# Side-chain replacements in a nanobody against an N-acetyltransferase domain

A surface that mixes charged and oily side chains poses a double problem: a binder must cover the nonpolar patches without stranding the charges beside them. The target here, an N-acetyltransferase domain-containing protein, offered such a surface across its helices, strands and loops. All structures and binding effects below are computed estimates that only experiments could confirm.

Target sequence: MKIIECKSSELDDVASLFDAYRRFYGQKENLIESTAFISERLNNSDSVIFIAYSGADKPLGFVQLYPSFSSVAMKRMWYLNDLFVNESARKQGVAKSLLQHVKQFAIDTDAFTVKLATAVDNIEAKSLYISEGYTKVTAFDHYTQRVESV

Starting nanobody: QVQLQESGGGLVQPGGSLRLSCAASGFTVSDDDVGWFRQAPGKEREFVAASYSRFGITNYADSVKGRFTISTDNAKNTVYLQMNSLNSGDTAVYYCAARGRSGYTIARPEGADYWGQGTQVTVSS

The two are predicted to dock like this:
């Protein structure tokens, strides 16, 4: 298994995985829009994407990080927004390997933390994150507002 | 094809300063992760500094923090290493490196797809 950073040459593979990831969360298949979204992230350098390949160069899974900051710590952090493994590649340690790669990347880029959110009923993801050293944060409520231009 | 060429090495007294340059061709330094490594005689190549230009991040080995500064000049497609307060422990061949397609960070030798030929820095009294 080989983990590399997504650049233009990996775009189609990541877009396919990203489209599958969106379908896992109930969205309709739309490879054209998924490709455009990932292409825009790469062109603007507003995320970091790692992709895992098998020894036969088959795409297995991906992770996408958004750059951010902790103002109190006055340090960089990474927000792990997407983690997805193809159904056929599950239970082979792909997600664990991607998380360990993210941890090393965060250390090497002098980041303070890696943060994520997962669905409250996703027991498997919660167990994986805890086993990889993540701690559940309970001290804060999270609020959202949908905004529209006037 | 990617090429990296270091210059600016030489002999310097303890407490002195040097500025190393790494001219890059075949890629744009602002589009890649770039760094500096060094290798003293009989030792393994060790990380010195990295620039993750896309994110505005620099990182340094503990032994050089506060003394060395990595920077880039995009107009000249060049990577620099400003070395201040040099001591005998800084004597080594210094290599410029670029990540390329590696899945590892430029902070590790395995993270560099491309290497320069090296420039000698010697700190002696």
């Amino acid at each position: 298994m080989k983990i590399i950073e997504c650049k233009s040459s990996e775009l189609d593979d990541v877009a396919s995985l990203f489209d599958a990831y969106r379908r896992f969360y109930g969205q309709k298949e739309n490879l054209i829009e998924s490709t455009a979204f990932i292409s825009e992230r790469l062109n603007n350098s507003d995320s970091v994407i790692f992709i895992a390949y098998s020894g036969a160069d088959k795409p297995l899974g991906f992770v996408q990080l958004y750059p951010s900051f902790s103002s109190v710590a006055m340090k960089r952090m990474w927000y792990l927004n997407d983690l997805f493994v193809n159904e056929s590649a599950r239970k082979q340690g792909v997600a664990k390997s991607l998380l360990q790669h993210v941890k090393q990347f965060a250390i090497d880029t002098d980041a303070f933390t890696v943060k994520l959110a997962t669905a409250v009923d996703n027991i498997e993801a919660k167990s994986l994150y805890i086993s990889e050293g993540y701690t559940k944060v309970t001290a804060f409520d999270h609020y959202t507002q949908r905004v529209e231009s006037v | 094809q990617v090429q990296l060429q270091e210059s600016g090495g030489g002999l310097v007294q303890p407490g002195g300063s040097l500025r190393l340059s790494c001219a890059a061709s075949g890629f744009t330094v602002s589009d890649d992760d770039v760094g500096w490594f060094r290798q003293a005689p009989g030792k393994e190549r060790e990380f010195v500094a990295a620039s993750y230009s896309r994110f505005g991040i620099t990182n340094y080995a503990d032994s050089v923090k506060g003394r060395f500064t990595i920077s880039t000049d995009n107009a000249k497609n060049t990577v620099y290493l400003q070395m201040n307060s040099l001591n005998s422990g800084d004597t080594a061949v210094y290599y410029c490196a670029a990540r390329g397609r590696s899945g590892y960070t430029i902070a590790r030798p395995e993270g560099a797809d491309y290497w320069g030929q090296g420039t000698q820095v010697t700190v002696s009294s």

Residues are numbered sequentially along each chain, without an antibody numbering scheme. Each variant was made from, and compared with, the parent sequence, meaning the best design up to that point.

1. The first variant was Y52F/S102A/Y104T. In CDR2, Tyr52 lay against target Asp108 and Thr109 and hydrogen-bonded to the Asp108 backbone; in CDR3, Ser102 and Tyr104 only grazed target Glu5 and His101. The combination seemed favorable to predicted binding and became the parent sequence. Phe52 kept the packing without the hydrogen bond, suggesting that the hydroxyl was dispensable, though no single replacement could take the credit.

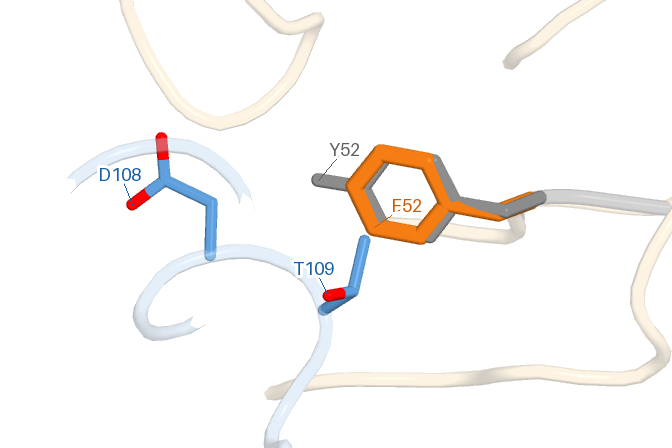
Y52F beside target Asp108 and Thr109, with the old side chain gray, the new one orange and target residues blue. The close-ups each come from a single predicted structure, whose polar contacts are dashed; only those that persist from model to model count as bonds in the text.

2. F52L/T105V/R108Q altered residues facing a target helix. Phe52 rested on target Asp108 and Thr109, CDR3 Thr105 touched Phe105 and hydrogen-bonded to Asp108, and CDR3 Arg108 bonded to Gln104 and Asp108. Predicted affinity was far lower, and the variant was dropped. No reliable complex emerged, possibly because the acidic target Asp108 lost both a hydroxyl and a positive partner.

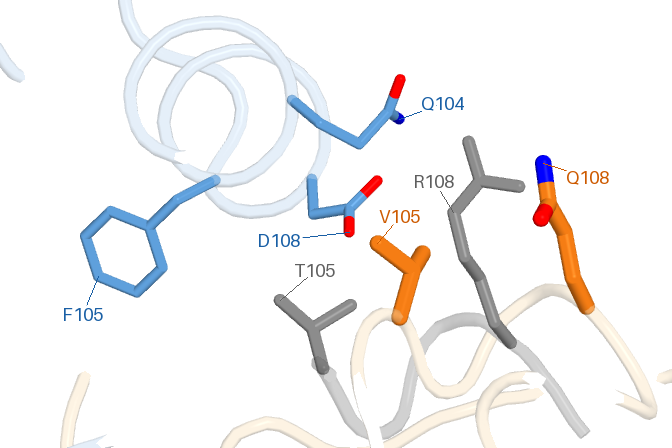
T105V and R108Q with target Gln104, Phe105 and Asp108.

3. I57F/G103F introduced aromatic rings. CDR2 Ile57 nestled against target Arg76, Trp78 and Thr109, while CDR3 Gly103 brushed Ile3 and His101. The computed verdict was strongly detrimental, so the parent sequence stayed. The binding position became uncertain; either ring may have demanded too much room.

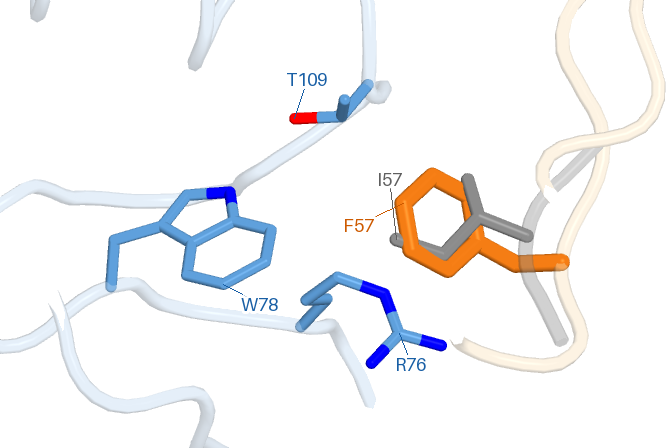
I57F with target Arg76, Trp78 and Thr109.

4. F55L/G103D changed the same glycine along with CDR2 Phe55, which lay on target Ser47 and Trp78 and made a backbone hydrogen bond to Arg76. The pair appeared to favor modelled binding and was carried forward. Leu55 settled on target Val48 and Phe105, and Asp103 met Lys2. Binder Phe52 also reached target Phe105, and Arg54 gained hydrogen bonds to Ser45 and Ser47. A better nonpolar fit, an acid near a lysine, or both could have helped.

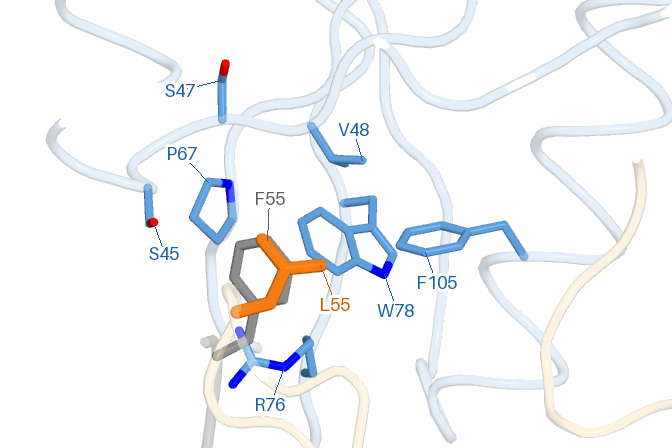
F55L among target residues including Val48, Trp78 and Phe105.

5. R54Q/L55W/R101P replaced Leu55, seated on target Val48 and Phe105, and both arginines that paired with target glutamates: CDR2 Arg54 with Glu5 and CDR3 Arg101 with Glu10. Expected affinity fell sharply, and the variant was discarded. It had no dependable pose. Lost salt bridges, tryptophan's bulk and proline's backbone restriction were all plausible causes.

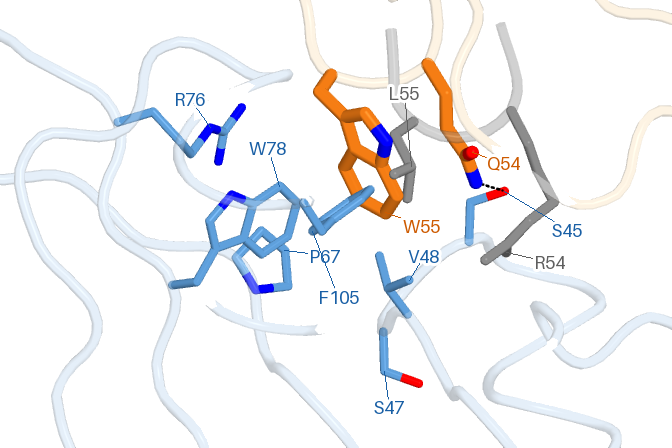
L55W and R54Q near target Ser45, Val48, Trp78 and Phe105.

6. In F52S/D103L, the outgoing Phe52 covered target Phe105, Asp108 and Thr109, and Asp103 touched target Lys2. The prediction was heavily unfavorable, leaving the parent sequence in place. The nanobody could not be placed with confidence. Serine would leave the helix largely uncovered, and leucine offers a lysine no charge to pair with.

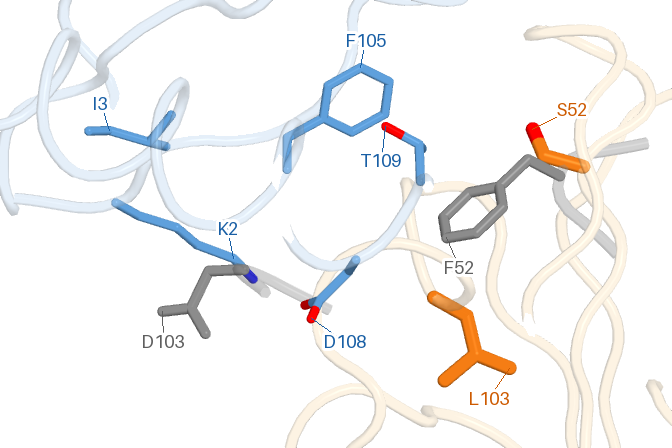
D103L and F52S, overlaid on the parent pose, with target Lys2, Phe105, Asp108 and Thr109.

7. A102T enlarged a CDR3 residue that scarcely reached target Ile4. It seemed to benefit predicted binding and entered the parent sequence. Thr102 only skimmed target Ile3 and Ile4, so contacts did not explain the gain; its branched side chain may have steadied the loop.

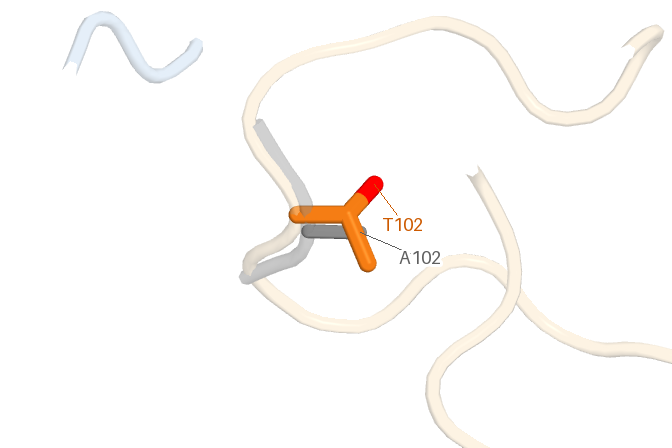
A102T, with no target residue near enough to draw.

8. R54I/I57E/A107E changed Arg54, bonded to target Glu5, Ser45 and Ser47; Ile57, against target Arg76, Trp78 and Thr109; and CDR3 Ala107, against target Asp108. Modelled affinity was much lower, and the replacements were rejected. No trustworthy pose resulted. Removing a positive charge and adding acids probably suited the target's nearby carboxylates poorly.

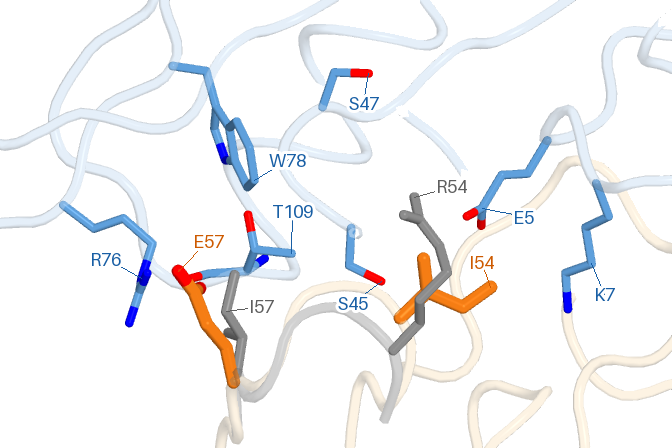
R54I and I57E, overlaid on the parent pose, near target Glu5, Ser45, Arg76 and Trp78.

9. D103G restored the original glycine where Asp103 now made a backbone hydrogen bond to target His101. The computed verdict was detrimental, and Asp103 was retained. Gly103 had no lasting contact, and binder Phe52 and Thr105 both slipped off target Phe105. In this background, aspartate may have helped hold CDR3 in position.

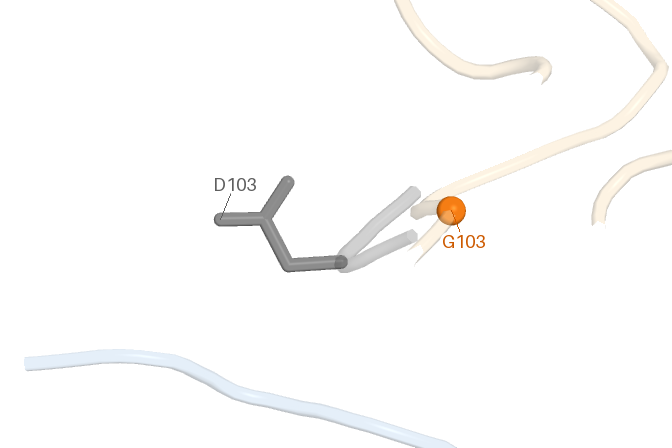
D103G, with the parent overlaid on the new pose and no target residue near enough to draw.

10. N59D/R101S replaced CDR2 Asn59, hydrogen-bonded to the backbone of target Asp108, and Arg101, paired with target Glu10. The pair looked highly unfavorable to predicted binding and was set aside. The complex was poorly defined. Aspartate cannot donate asparagine's hydrogen bond, and serine cannot form a salt bridge, so either loss could have mattered.

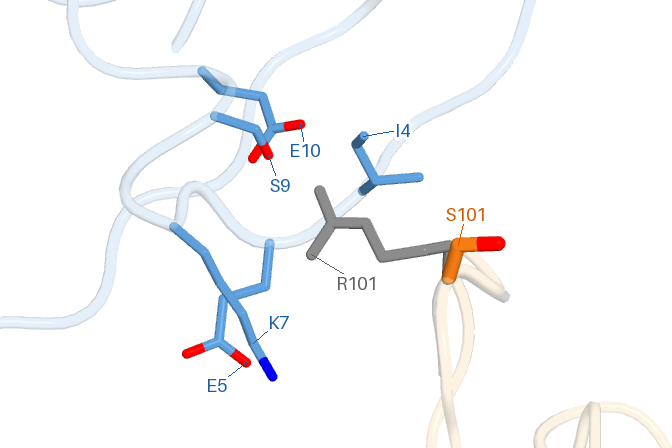
R101S, overlaid on the parent pose, with target Glu5, Lys7, Ser9 and Glu10.

11. D32Y/R99N neutralized CDR1 Asp32, which formed a salt bridge with target Lys7, and CDR3 Arg99, which formed one with target Glu5 while lying near Lys7. Expected affinity dropped steeply, and the parent sequence stood. No convincing pose was found, perhaps because both charge pairs vanished together.

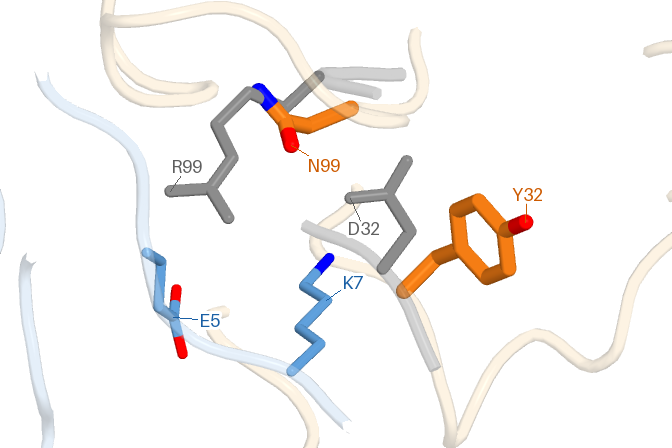
R99N and D32Y with target Glu5 and Lys7.

12. D33R/D103I replaced CDR1 Asp33, close to the like-charged target Glu5, and Asp103, whose backbone bonded to target His101. The modelled effect was severely detrimental, so neither was kept. The pose was unreliable. Although reversing the charge looked complementary, arginine may have crowded the binder's own arginines, or isoleucine may have distorted CDR3.

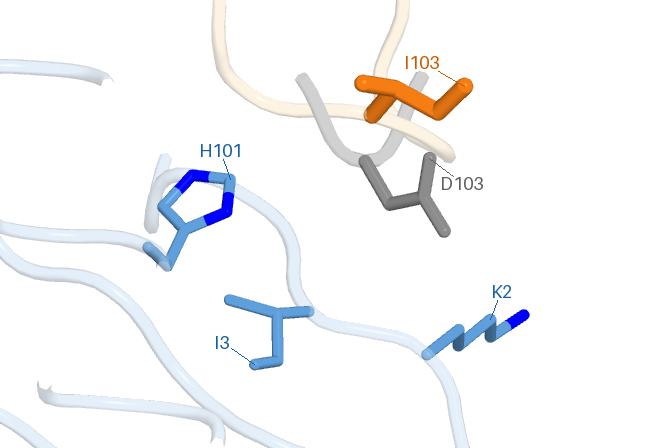
D103I with target Lys2, Ile3 and His101.

13. D103G/A112I again removed Asp103, with its backbone bond to target His101, and enlarged CDR3 Ala112, which had no regular target contact. The combination seemed favorable to computed binding and became the parent sequence. Neither new residue held on to the target, but binder Thr105 gained packing and a hydrogen bond with target Gln104, while Asp32 lost its salt bridge to Lys7. Since D103G alone had been detrimental, the gain pointed to Ile112, perhaps through support of the loop.

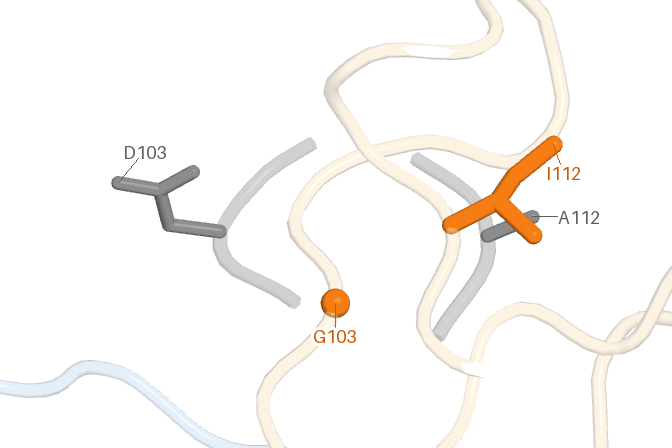
D103G and A112I, with the parent overlaid on the new pose and no target residue near enough to draw.

14. L55M lengthened the side chain resting on target Val48 and Phe105. Predicted affinity was lower, and Leu55 stayed. Met55 spread across target Ser45, Val48, Pro67 and Trp78 but left Phe105, and binder Thr105 lost target Gln104. The wider reach apparently did not compensate for a shifted interface.

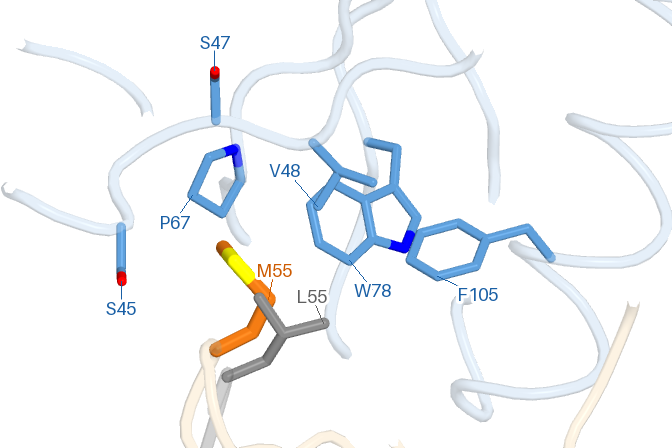
L55M among target Ser45, Val48, Pro67, Trp78 and Phe105.

15. R99E/T102G/A107L changed lightly engaged CDR3 residues: Arg99 grazed target Glu5, Thr102 grazed Lys2, and Ala107 grazed Gln104 and Asp108. The computed verdict was strongly detrimental, and the variant was abandoned. Leu107 did pack against target Ile107 and Asp108, but Glu99 sat near that same acid and Gly102 made no stable contact. Repulsion or a looser loop may have outweighed the packing.

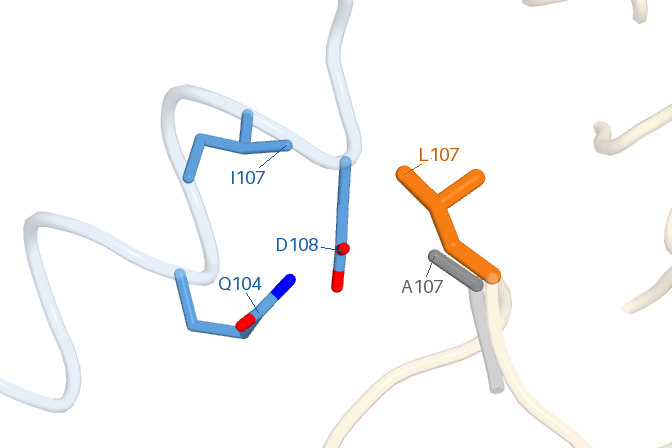
A107L with target Gln104, Ile107 and Asp108.

16. I106L moved the branch point of a CDR3 side chain lying on target Asp108. It appeared unfavorable to predicted binding, so Ile106 remained. Leu106 traded that packing for a backbone hydrogen bond to the same residue, and binder Arg99 regained its salt bridge with target Glu5. Isoleucine's shape may have counted for more than these polar gains.

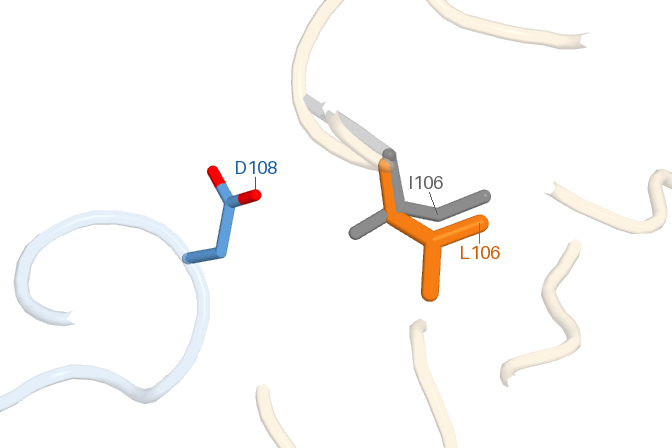
I106L beside target Asp108.

17. I57Y/R101K changed Ile57, against target Arg76, Trp78 and Thr109, and Arg101, which paired with target Glu10, lay along Lys7 and bonded to the Glu5 backbone. Modelled affinity was far lower, and the parent sequence was kept. Tyr57 hydrogen-bonded to target Arg76 but left Thr109; Lys101 kept Glu10 but exchanged Glu5 and Lys7 for Ile4 and Ser9. Binder Thr105 and Ile106 also lost contacts with the helix, suggesting that keeping charge and adding a hydrogen bond could not replace fit.

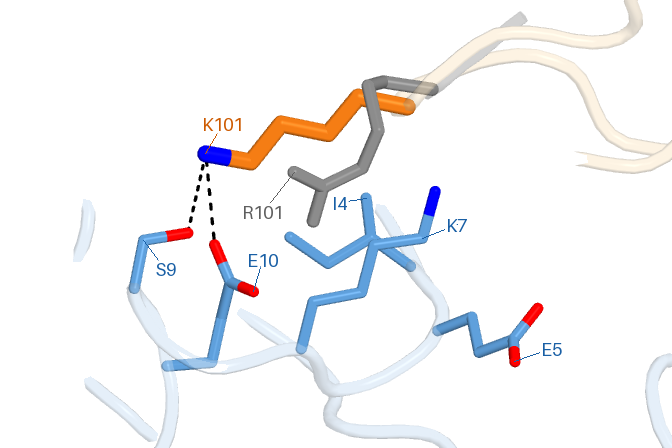
R101K with target Ile4, Glu5, Lys7, Ser9 and Glu10.

18. R54G/T105N replaced Arg54, paired with target Glu5 and near Lys7, and Thr105, hydrogen-bonded to target Gln104 and Asp108. The prediction was strongly detrimental, and the variant was not adopted. Its placement was uncertain. Glycine forfeits the salt bridge, and asparagine may not reproduce threonine's bonding geometry.

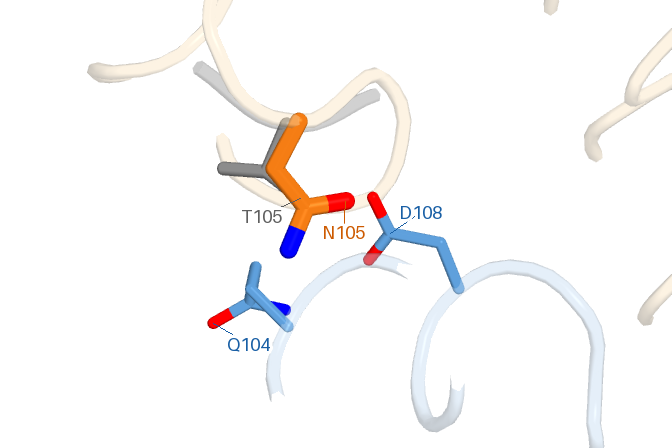
T105N, overlaid on the parent pose, with target Gln104 and Asp108.

The best design was variant 13, carrying Y52F/F55L/S102T/Y104T/A112I relative to the start. It was predicted to bind far better than the starting nanobody, with a confidently modelled interface.

Final sequence: QVQLQESGGGLVQPGGSLRLSCAASGFTVSDDDVGWFRQAPGKEREFVAASFSRLGITNYADSVKGRFTISTDNAKNTVYLQMNSLNSGDTAVYYCAARGRTGTTIARPEGIDYWGQGTQVTVSS

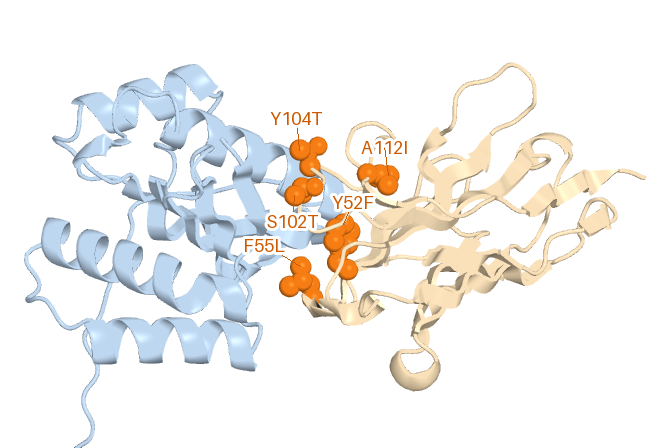
The final complex, with the target pale blue, the nanobody pale orange and side chains differing from the start shown as orange spheres.

For this target, the predictions favor a nonpolar CDR2 core: an aromatic Phe52 over target Asp108 and Thr109, a compact Leu55 on Val48 and Phe105, and a branched Ile57 against Arg76, Trp78 and Thr109. Around it, they favor Arg54 and Arg101 facing target Glu5 and Glu10, hydrogen bonds from Asn59, Thr105 and Arg108 to target Asp108 or Gln104, and Ile106 packed on the helix. Thr102 and Ile112 seemed to help indirectly, and glycine at binder position 103 was an improvement only alongside Ile112.

The predictions disfavor methionine at binder position 55 and leucine at 106. They also argue against rings at 57, bulky nonpolar residues at 103, new acids near target Asp108 and loss of the glutamate-facing arginines, although these changes were seen only in combinations, so their individual costs remain uncertain.